Interviewer: The target is a putative stabilisation protein from the Rhizobium/Agrobacterium group: MKLRYTTRALREIDEAISYIGNHSPQGADNVAVRIREALTFLREQPFAGSVTSRKNTRRFFLKPYPYTVYYRVGAGEIIIQRFRHTSRKS

The starting nanobody, numbered sequentially along its chain, is: EVQLVESGGRLVRTGGSLRLSCAASGSISNIGHFGWFRQAPGKEREVVALIFLRLLLNWHADFVKGRFTISRDNAKNTVYLQMNSLKPEDTAVYYCAARTYGGEPRYWGQGTQVTVSS

Predicted complex (target, then binder):
């Protein structure tokens, strides 16, 4: 499967790495590794993420980090659409 | 502080090729990504390509996909834009940019002129 990104997803990933890196430079490297591993996994297992209310949109939780990858599965490709902090529930 | 110096812009014919270079110096350890941007006369500056250092990933705008390739030489702290199959609409000033984590680009080079003739 081909892996593609929206500009919004790339900015959100970069912001998340920056946020963690402000607390720990090693943390930035660690989360970048985890993100790359998750994206490689999704390319190989495109349906591993949970379905969402939006048609053809899935989410994958980036454990142990509080982030969620939102992506769409298309013809021969995965499009990473968003990378958001996992919402807190009250 | 980061300093960026572009080079390689010149006049080329339609269908030609050109390689732009961007030498980065200064405090470059905090850079999250580099980018190439362009601005044609009377138009807004637009992103052409990005290279994300920690993600080990390159991104290209759809209007240049298959024709332009961003790359980096870590040993020289230099970012490149290989431009193939050039068209007159690629005529612009090309800017190298670098961003520390998140947000808009924070450091800009002075730009290098690329002119593609018919």
């Amino acid at each position: 499967m081909k892996l593609r990104y929206t500009t919004r997803a790339l900015r959100e990933i970069d912001e998340a790495i920056s946020y963690i890196g402000n607390h720990s430079p090693q943390g930035a490297d660690n989360v970048a590794v985890r993100i790359r591993e998750a994206l490689t996994f999704l390319r190989e297992q495109p349906f591993a993420g949970s379905v969402t209310s939006r048609k053809n949109t899935r989410r994958f939780f980036l454990k142990p980090y509080p982030y969620t990858v939102y992506y769409r599965v298309g013809a021969g490709e995965i499009i990473i659409q968003r990378f958001r902090h996992t919402s807190r529930k009250s | 502080e980061v300093q960026l110096v572009e080079s390689g812009g010149r006049l080329v014919r339609t269908g030609g090729s050109l390689r732009l270079s961007c030498a980065a110096s200064g405090s470059i350890s905090n850079i999250g990504h580099f980018g190439w941007f362009r601005q044609a006369p009377g138009k807004e500056r637009e992103v052409v390509a990005l290279i994300f250092l920690r993600l080990l990933l390159n991104w290209h705008a759809d209007f240049v996909k298959g024709r332009f390739t961003i790359s980096r030489d870590n040993a020289k702290n230099t970012v490149y834009l290989q431009m193939n199959s050039l068209k007159p609409e690629d005529t612009a000033v090309y800017y190298c940019a670098a961003r520390t984590y998140g947000g808009e680009p924070r450091y800009w080079g002075q730009g290098t002129q690329v002119t593609v003739s018919s």

Designer: All structures and changes in binding here are computed, not measured.

Interviewer: What does Arg54→Tyr do in the binder's CDR2?

Designer: Arg54 forms a salt bridge with the target's Asp29, rests against its Ala28 and makes a backbone hydrogen bond to its Arg36. With tyrosine, predicted binding is weaker, and the variant cannot be placed reliably on the target. A neutral ring cannot form the salt bridge, which may explain the loss.

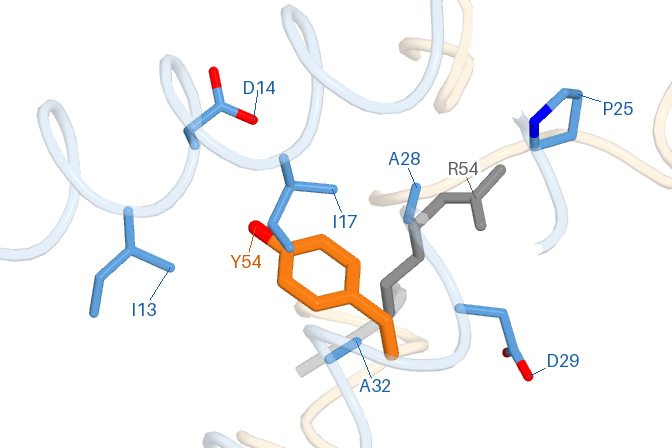
Arg54→Tyr, with the old side chain in gray, the new one in orange and target residues, including Ala28, Asp29 and Ala32, in blue. Here and below, any dashes link polar atoms that lie close in one sampled model; the text follows the consensus of the predictions, so the two can differ.

Interviewer: What about Glu104→Thr in CDR3?

Designer: Glu104 has no lasting contact with the target, and the mutation is predicted to be neutral. Threonine finds no partner either. Elsewhere, the salt bridge from binder Asp62 to target Arg4 disappears, suggesting that this pair contributes little. The parent keeps glutamate.

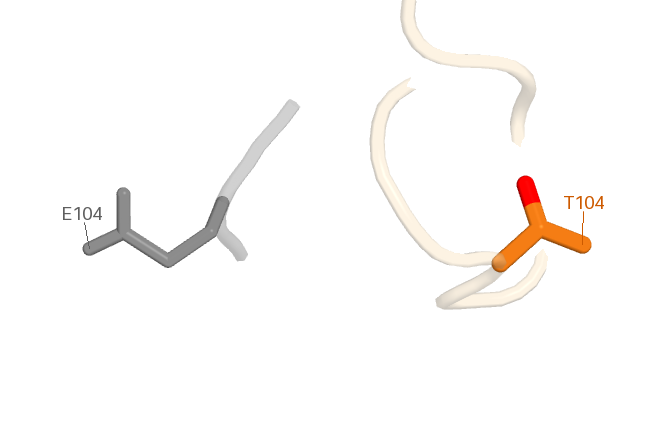
Glu104→Thr, with the old binder laid onto the new pose and no target residue near enough to draw.

Interviewer: And next door, Gly103→Ile?

Designer: Gly103 also lacks a consistent target contact. The variant scores level with the parent and is not kept. Isoleucine does not engage the target, so its hydrophobic side chain probably has nothing to bury against.

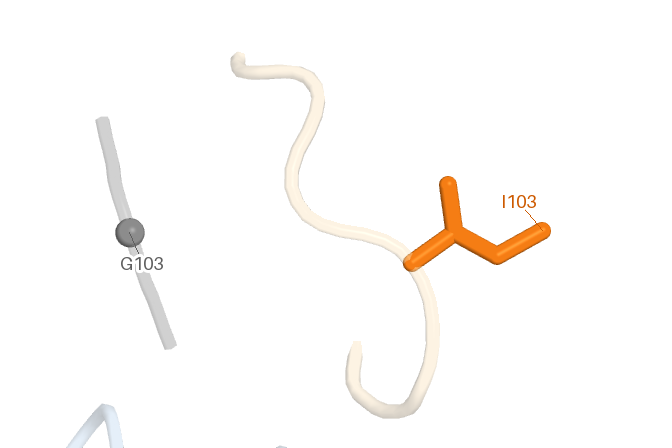
Gly103→Ile, with the old binder overlaid on the new pose and no target residue within drawing range.

Interviewer: How does a polar side chain, Gly103→Asn, compare?

Designer: Replacing the same unengaged glycine leaves predicted binding about the same. Asparagine makes no persistent contact. Binder Lys65 is no longer near the like-charged target Arg4, but that brings no evident benefit, and glycine stays.

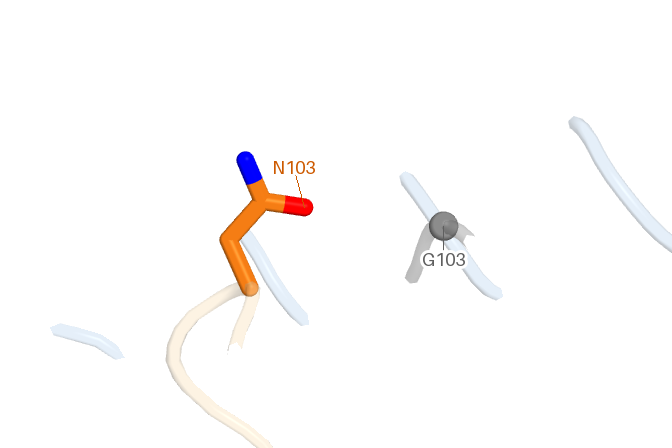
Gly103→Asn, with the old binder superimposed on the new pose and no target residue close enough to show.

Interviewer: Back in CDR2, what happens with Phe52→Arg?

Designer: Phe52 lies against Leu10 and Asp14 on a target helix. The variant scores below the parent, and its placement is uncertain. Arginine could in principle pair with that aspartate, but a charge is probably a poor substitute for nonpolar contact with the helix.

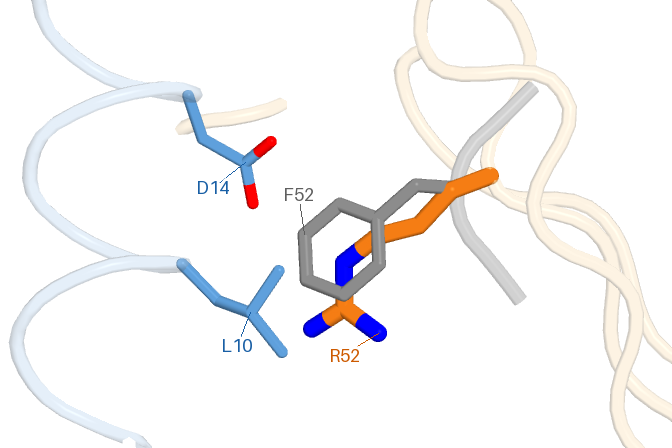
Phe52→Arg beside the target's Leu10 and Asp14.

Interviewer: And an arginine in CDR3, Gly103→Arg?

Designer: The glycine has no regular contact to lose, and the mutation is predicted to be neutral. Arginine forms none of its own. Binder Leu55 picks up a contact with target Ala32, apparently to little effect, so the starting design remains the parent.

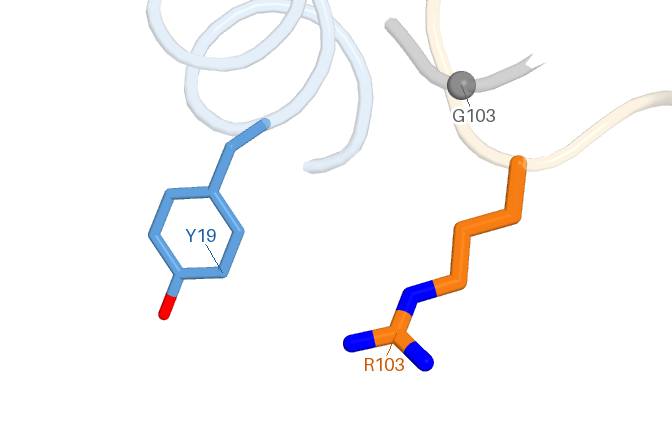
Gly103→Arg with the target's Tyr19, the old binder laid onto the new pose.

Interviewer: What does Phe52→Asn give?

Designer: This removes the ring that meets the target's Leu10 and Asp14, and predicted binding is much weaker. No dependable arrangement of the complex emerges. A short, polar amide presumably cannot supply the hydrophobic contact.

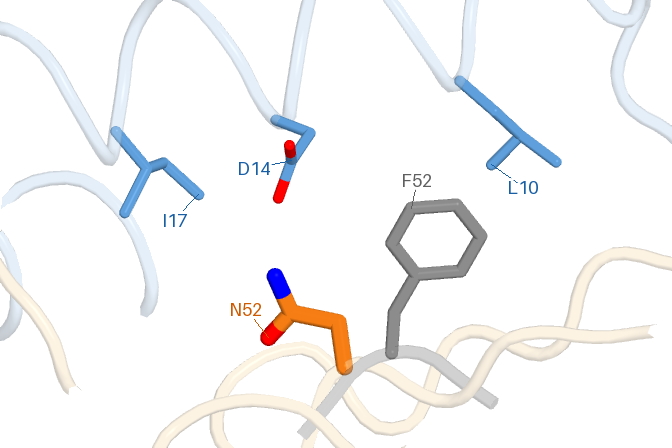
Phe52→Asn with the target's Leu10, Asp14 and Ile17.

Interviewer: How about Leu57→Met, also in CDR2?

Designer: Leu57 sits against Tyr5, on a strand of the target. Methionine is predicted to be strongly deleterious. The modelled complex is too uncertain to show why, but both residues are hydrophobic, so leucine's particular shape may matter.

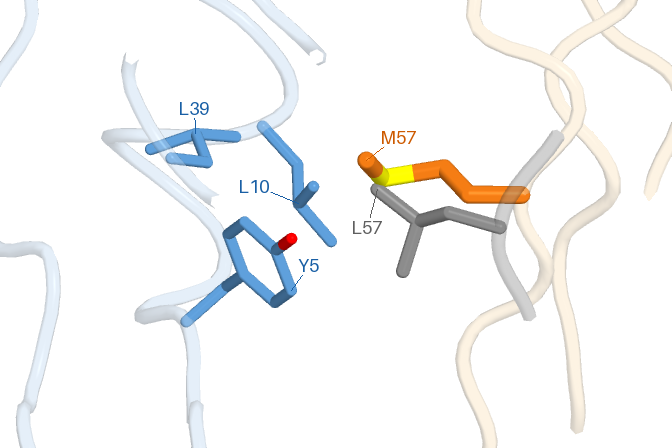
Leu57→Met among the target's Tyr5, Leu10 and Leu39.

Interviewer: What comes of Tyr101→Leu in CDR3?

Designer: Tyr101 leans on Ile17 and Ser18 of the target helix. The variant scores above the parent and takes its place. Leucine only grazes those residues and target Ala28, while binder Trp59 loses contact with target Thr7. These contacts do not explain the gain, though a smaller side chain may let the loop settle more easily.

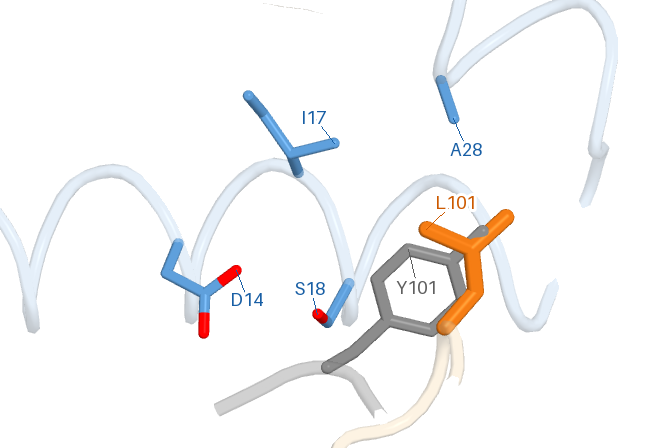
Tyr101→Leu with the target's Asp14, Ile17, Ser18 and Ala28.

Interviewer: With Leu101 in the parent, how does Arg54→Tyr fare?

Designer: Arg54 still meets the target's Ala28, Asp29 and Arg36. This time the variant scores far below the parent, again without a trustworthy placement. Losing in both backgrounds supports the idea that the salt bridge to target Asp29 matters.

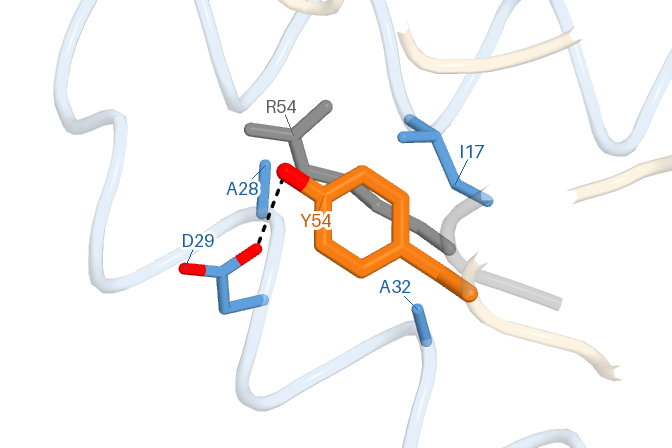
Arg54→Tyr near the target's Ile17, Ala28, Asp29 and Ala32.

Interviewer: What about another aromatic residue, Phe52→Trp?

Designer: The parent's phenyl ring still contacts the target's Leu10 and Asp14. Predicted binding is much weaker with tryptophan, and its contacts cannot be assigned with confidence. Being aromatic is not enough, perhaps because the larger ring system does not fit against the helix.

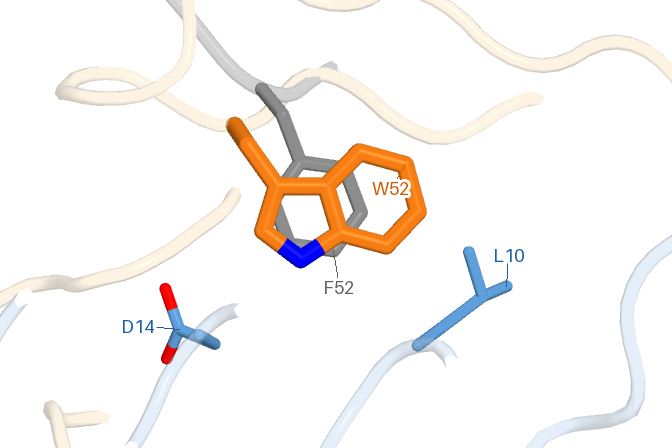
Phe52→Trp beside the target's Leu10 and Asp14.

Interviewer: In CDR1, what does His33→Ser do?

Designer: His33 hydrogen-bonds to the target's Asp14. The mutation is predicted to be beneficial, and Ser33 joins Leu101 in the parent. Serine keeps that bond with a shorter side chain. Binder Gly102 gains a backbone hydrogen bond to target Ser18, and binder Trp59 regains target Thr7, although binder Lys65 now approaches the like-charged target Lys2. A compact hydrogen-bond donor may allow the neighbouring loops closer to the helix.

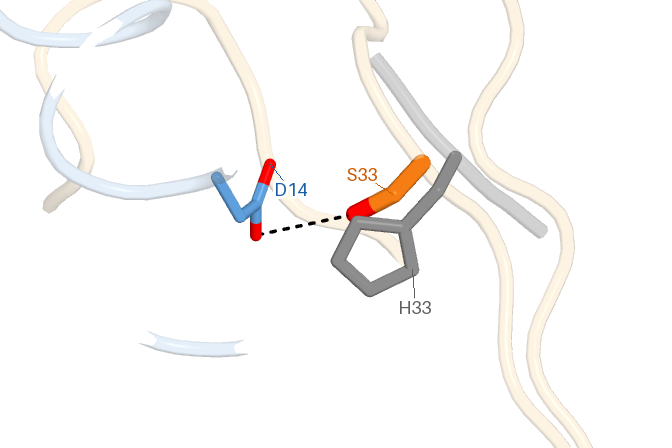
His33→Ser with the target's Asp14.

Interviewer: And the adjacent mutation, Gly32→Leu?

Designer: Gly32 has no sustained contact with the target. The variant scores far below the parent. Leucine does reach target Ser18, but the backbone hydrogen bonds from binder Gly102 and Gly103 to that serine vanish. Binder Lys65 also leaves the vicinity of target Lys2. The added bulk probably displaces CDR3, so the new contact costs more than it supplies.

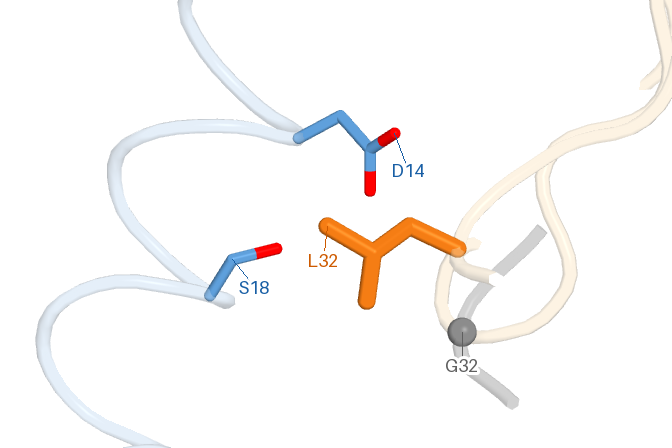
Gly32→Leu with the target's Asp14 and Ser18.

Interviewer: What happens with Phe52→Ser?

Designer: Giving up the ring against the target's Leu10 and Asp14 for serine is predicted to be strongly deleterious. The binder has no well-defined position in the model. Serine is likely too small and polar to cover this patch.

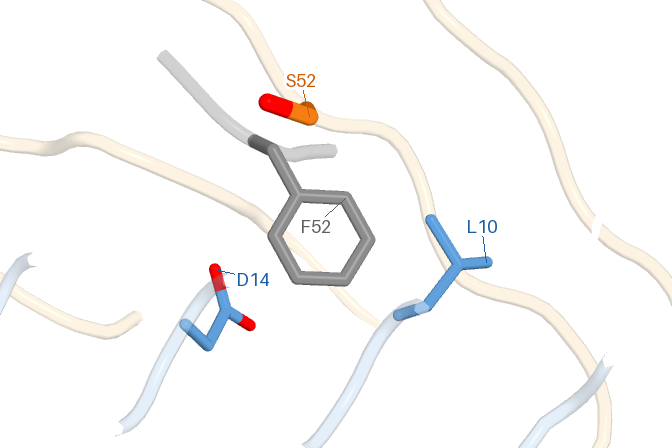
Phe52→Ser near the target's Leu10 and Asp14.

Interviewer: And with Phe52→Leu?

Designer: The same ring, against the target's Leu10 and Asp14, is replaced. Predicted binding is much stronger, and the variant becomes the parent. Leu52 contacts the target's Ile13 and Asp14, binder Leu50 now meets target Leu10, and binder Trp59 gains a hydrogen bond to the backbone of target Tyr5. Taken with arginine, asparagine, tryptophan and serine, this suggests a site for a medium-sized hydrophobic side chain, one that covers the helix while letting its neighbours close in.

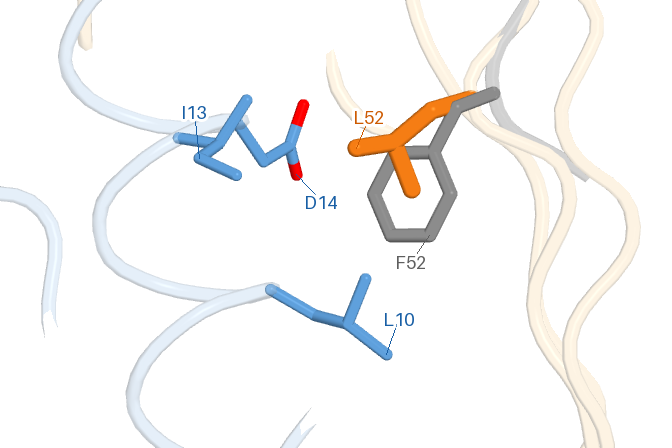
Phe52→Leu with the target's Leu10, Ile13 and Asp14.

Interviewer: What does Leu57→Ile do?

Designer: Leu57 still rests on target Tyr5. The variant scores below the parent, so leucine stays. Isoleucine touches both Tyr5 and Leu10 of the target, so the contacts alone do not explain the drop. As with methionine, shape may be responsible: isoleucine branches closer to the backbone and could fit less comfortably.

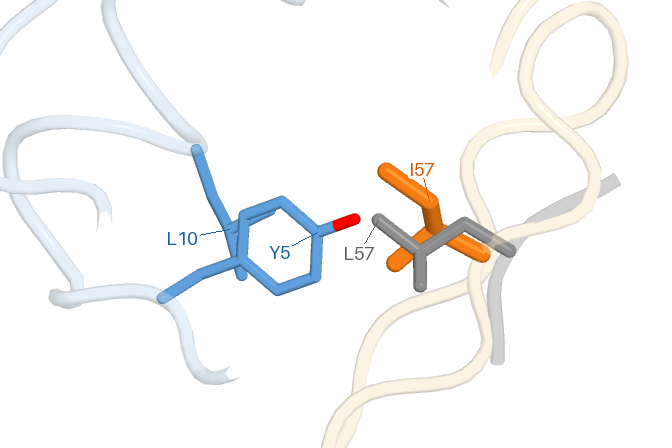
Leu57→Ile beside the target's Tyr5 and Leu10.

Interviewer: Which design comes out best overall?

Designer: The one carrying His33→Ser/Phe52→Leu/Tyr101→Leu. It scores far above the starting design, and its interface is predicted with confidence. Its sequence is: EVQLVESGGRLVRTGGSLRLSCAASGSISNIGSFGWFRQAPGKEREVVALILLRLLLNWHADFVKGRFTISRDNAKNTVYLQMNSLKPEDTAVYYCAARTLGGEPRYWGQGTQVTVSS

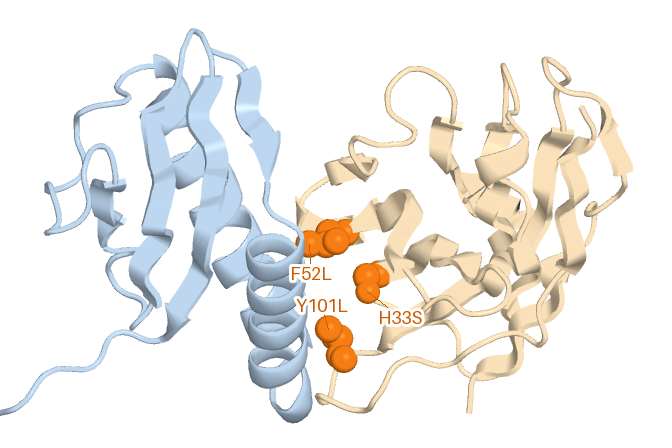
The whole final complex, with the target in pale blue, the binder in pale orange and the side chains that differ from the start as orange spheres.

Interviewer: What does this target want from a binder?

Designer: The predictions favor a closely fitted hydrophobic CDR2. The binder's Leu50, Leu52 and Leu55 cover a helical surface that includes the target's Leu10, Ile13, Ile17 and Ile35, while binder Leu57 and Trp59 meet the target strand at Tyr5. Leucine is the preferred residue among those tried at binder positions 52 and 57.

Around that patch, they favor specific polar partners. Binder Arg54 pairs with target Asp29, and a small donor at binder position 33 shares target Asp14 with binder Arg99. In CDR3, the backbone of Thr100, Gly102 and Gly103 hydrogen-bonds to target Ser18. Leucine is preferred to tyrosine at binder position 101, where it ends up against the target's Gly21, Pro25 and Ala28.

On the binder, the predictions argue against polar, charged or oversized residues at 52, tyrosine at 54, methionine or isoleucine at 57, and bulk in place of Gly32. Mutations at 103 and 104 bring no predicted gain in the starting design. Overall, they favor compact side chains that preserve the chemistry each site needs, and an extra contact does not by itself mean stronger predicted binding.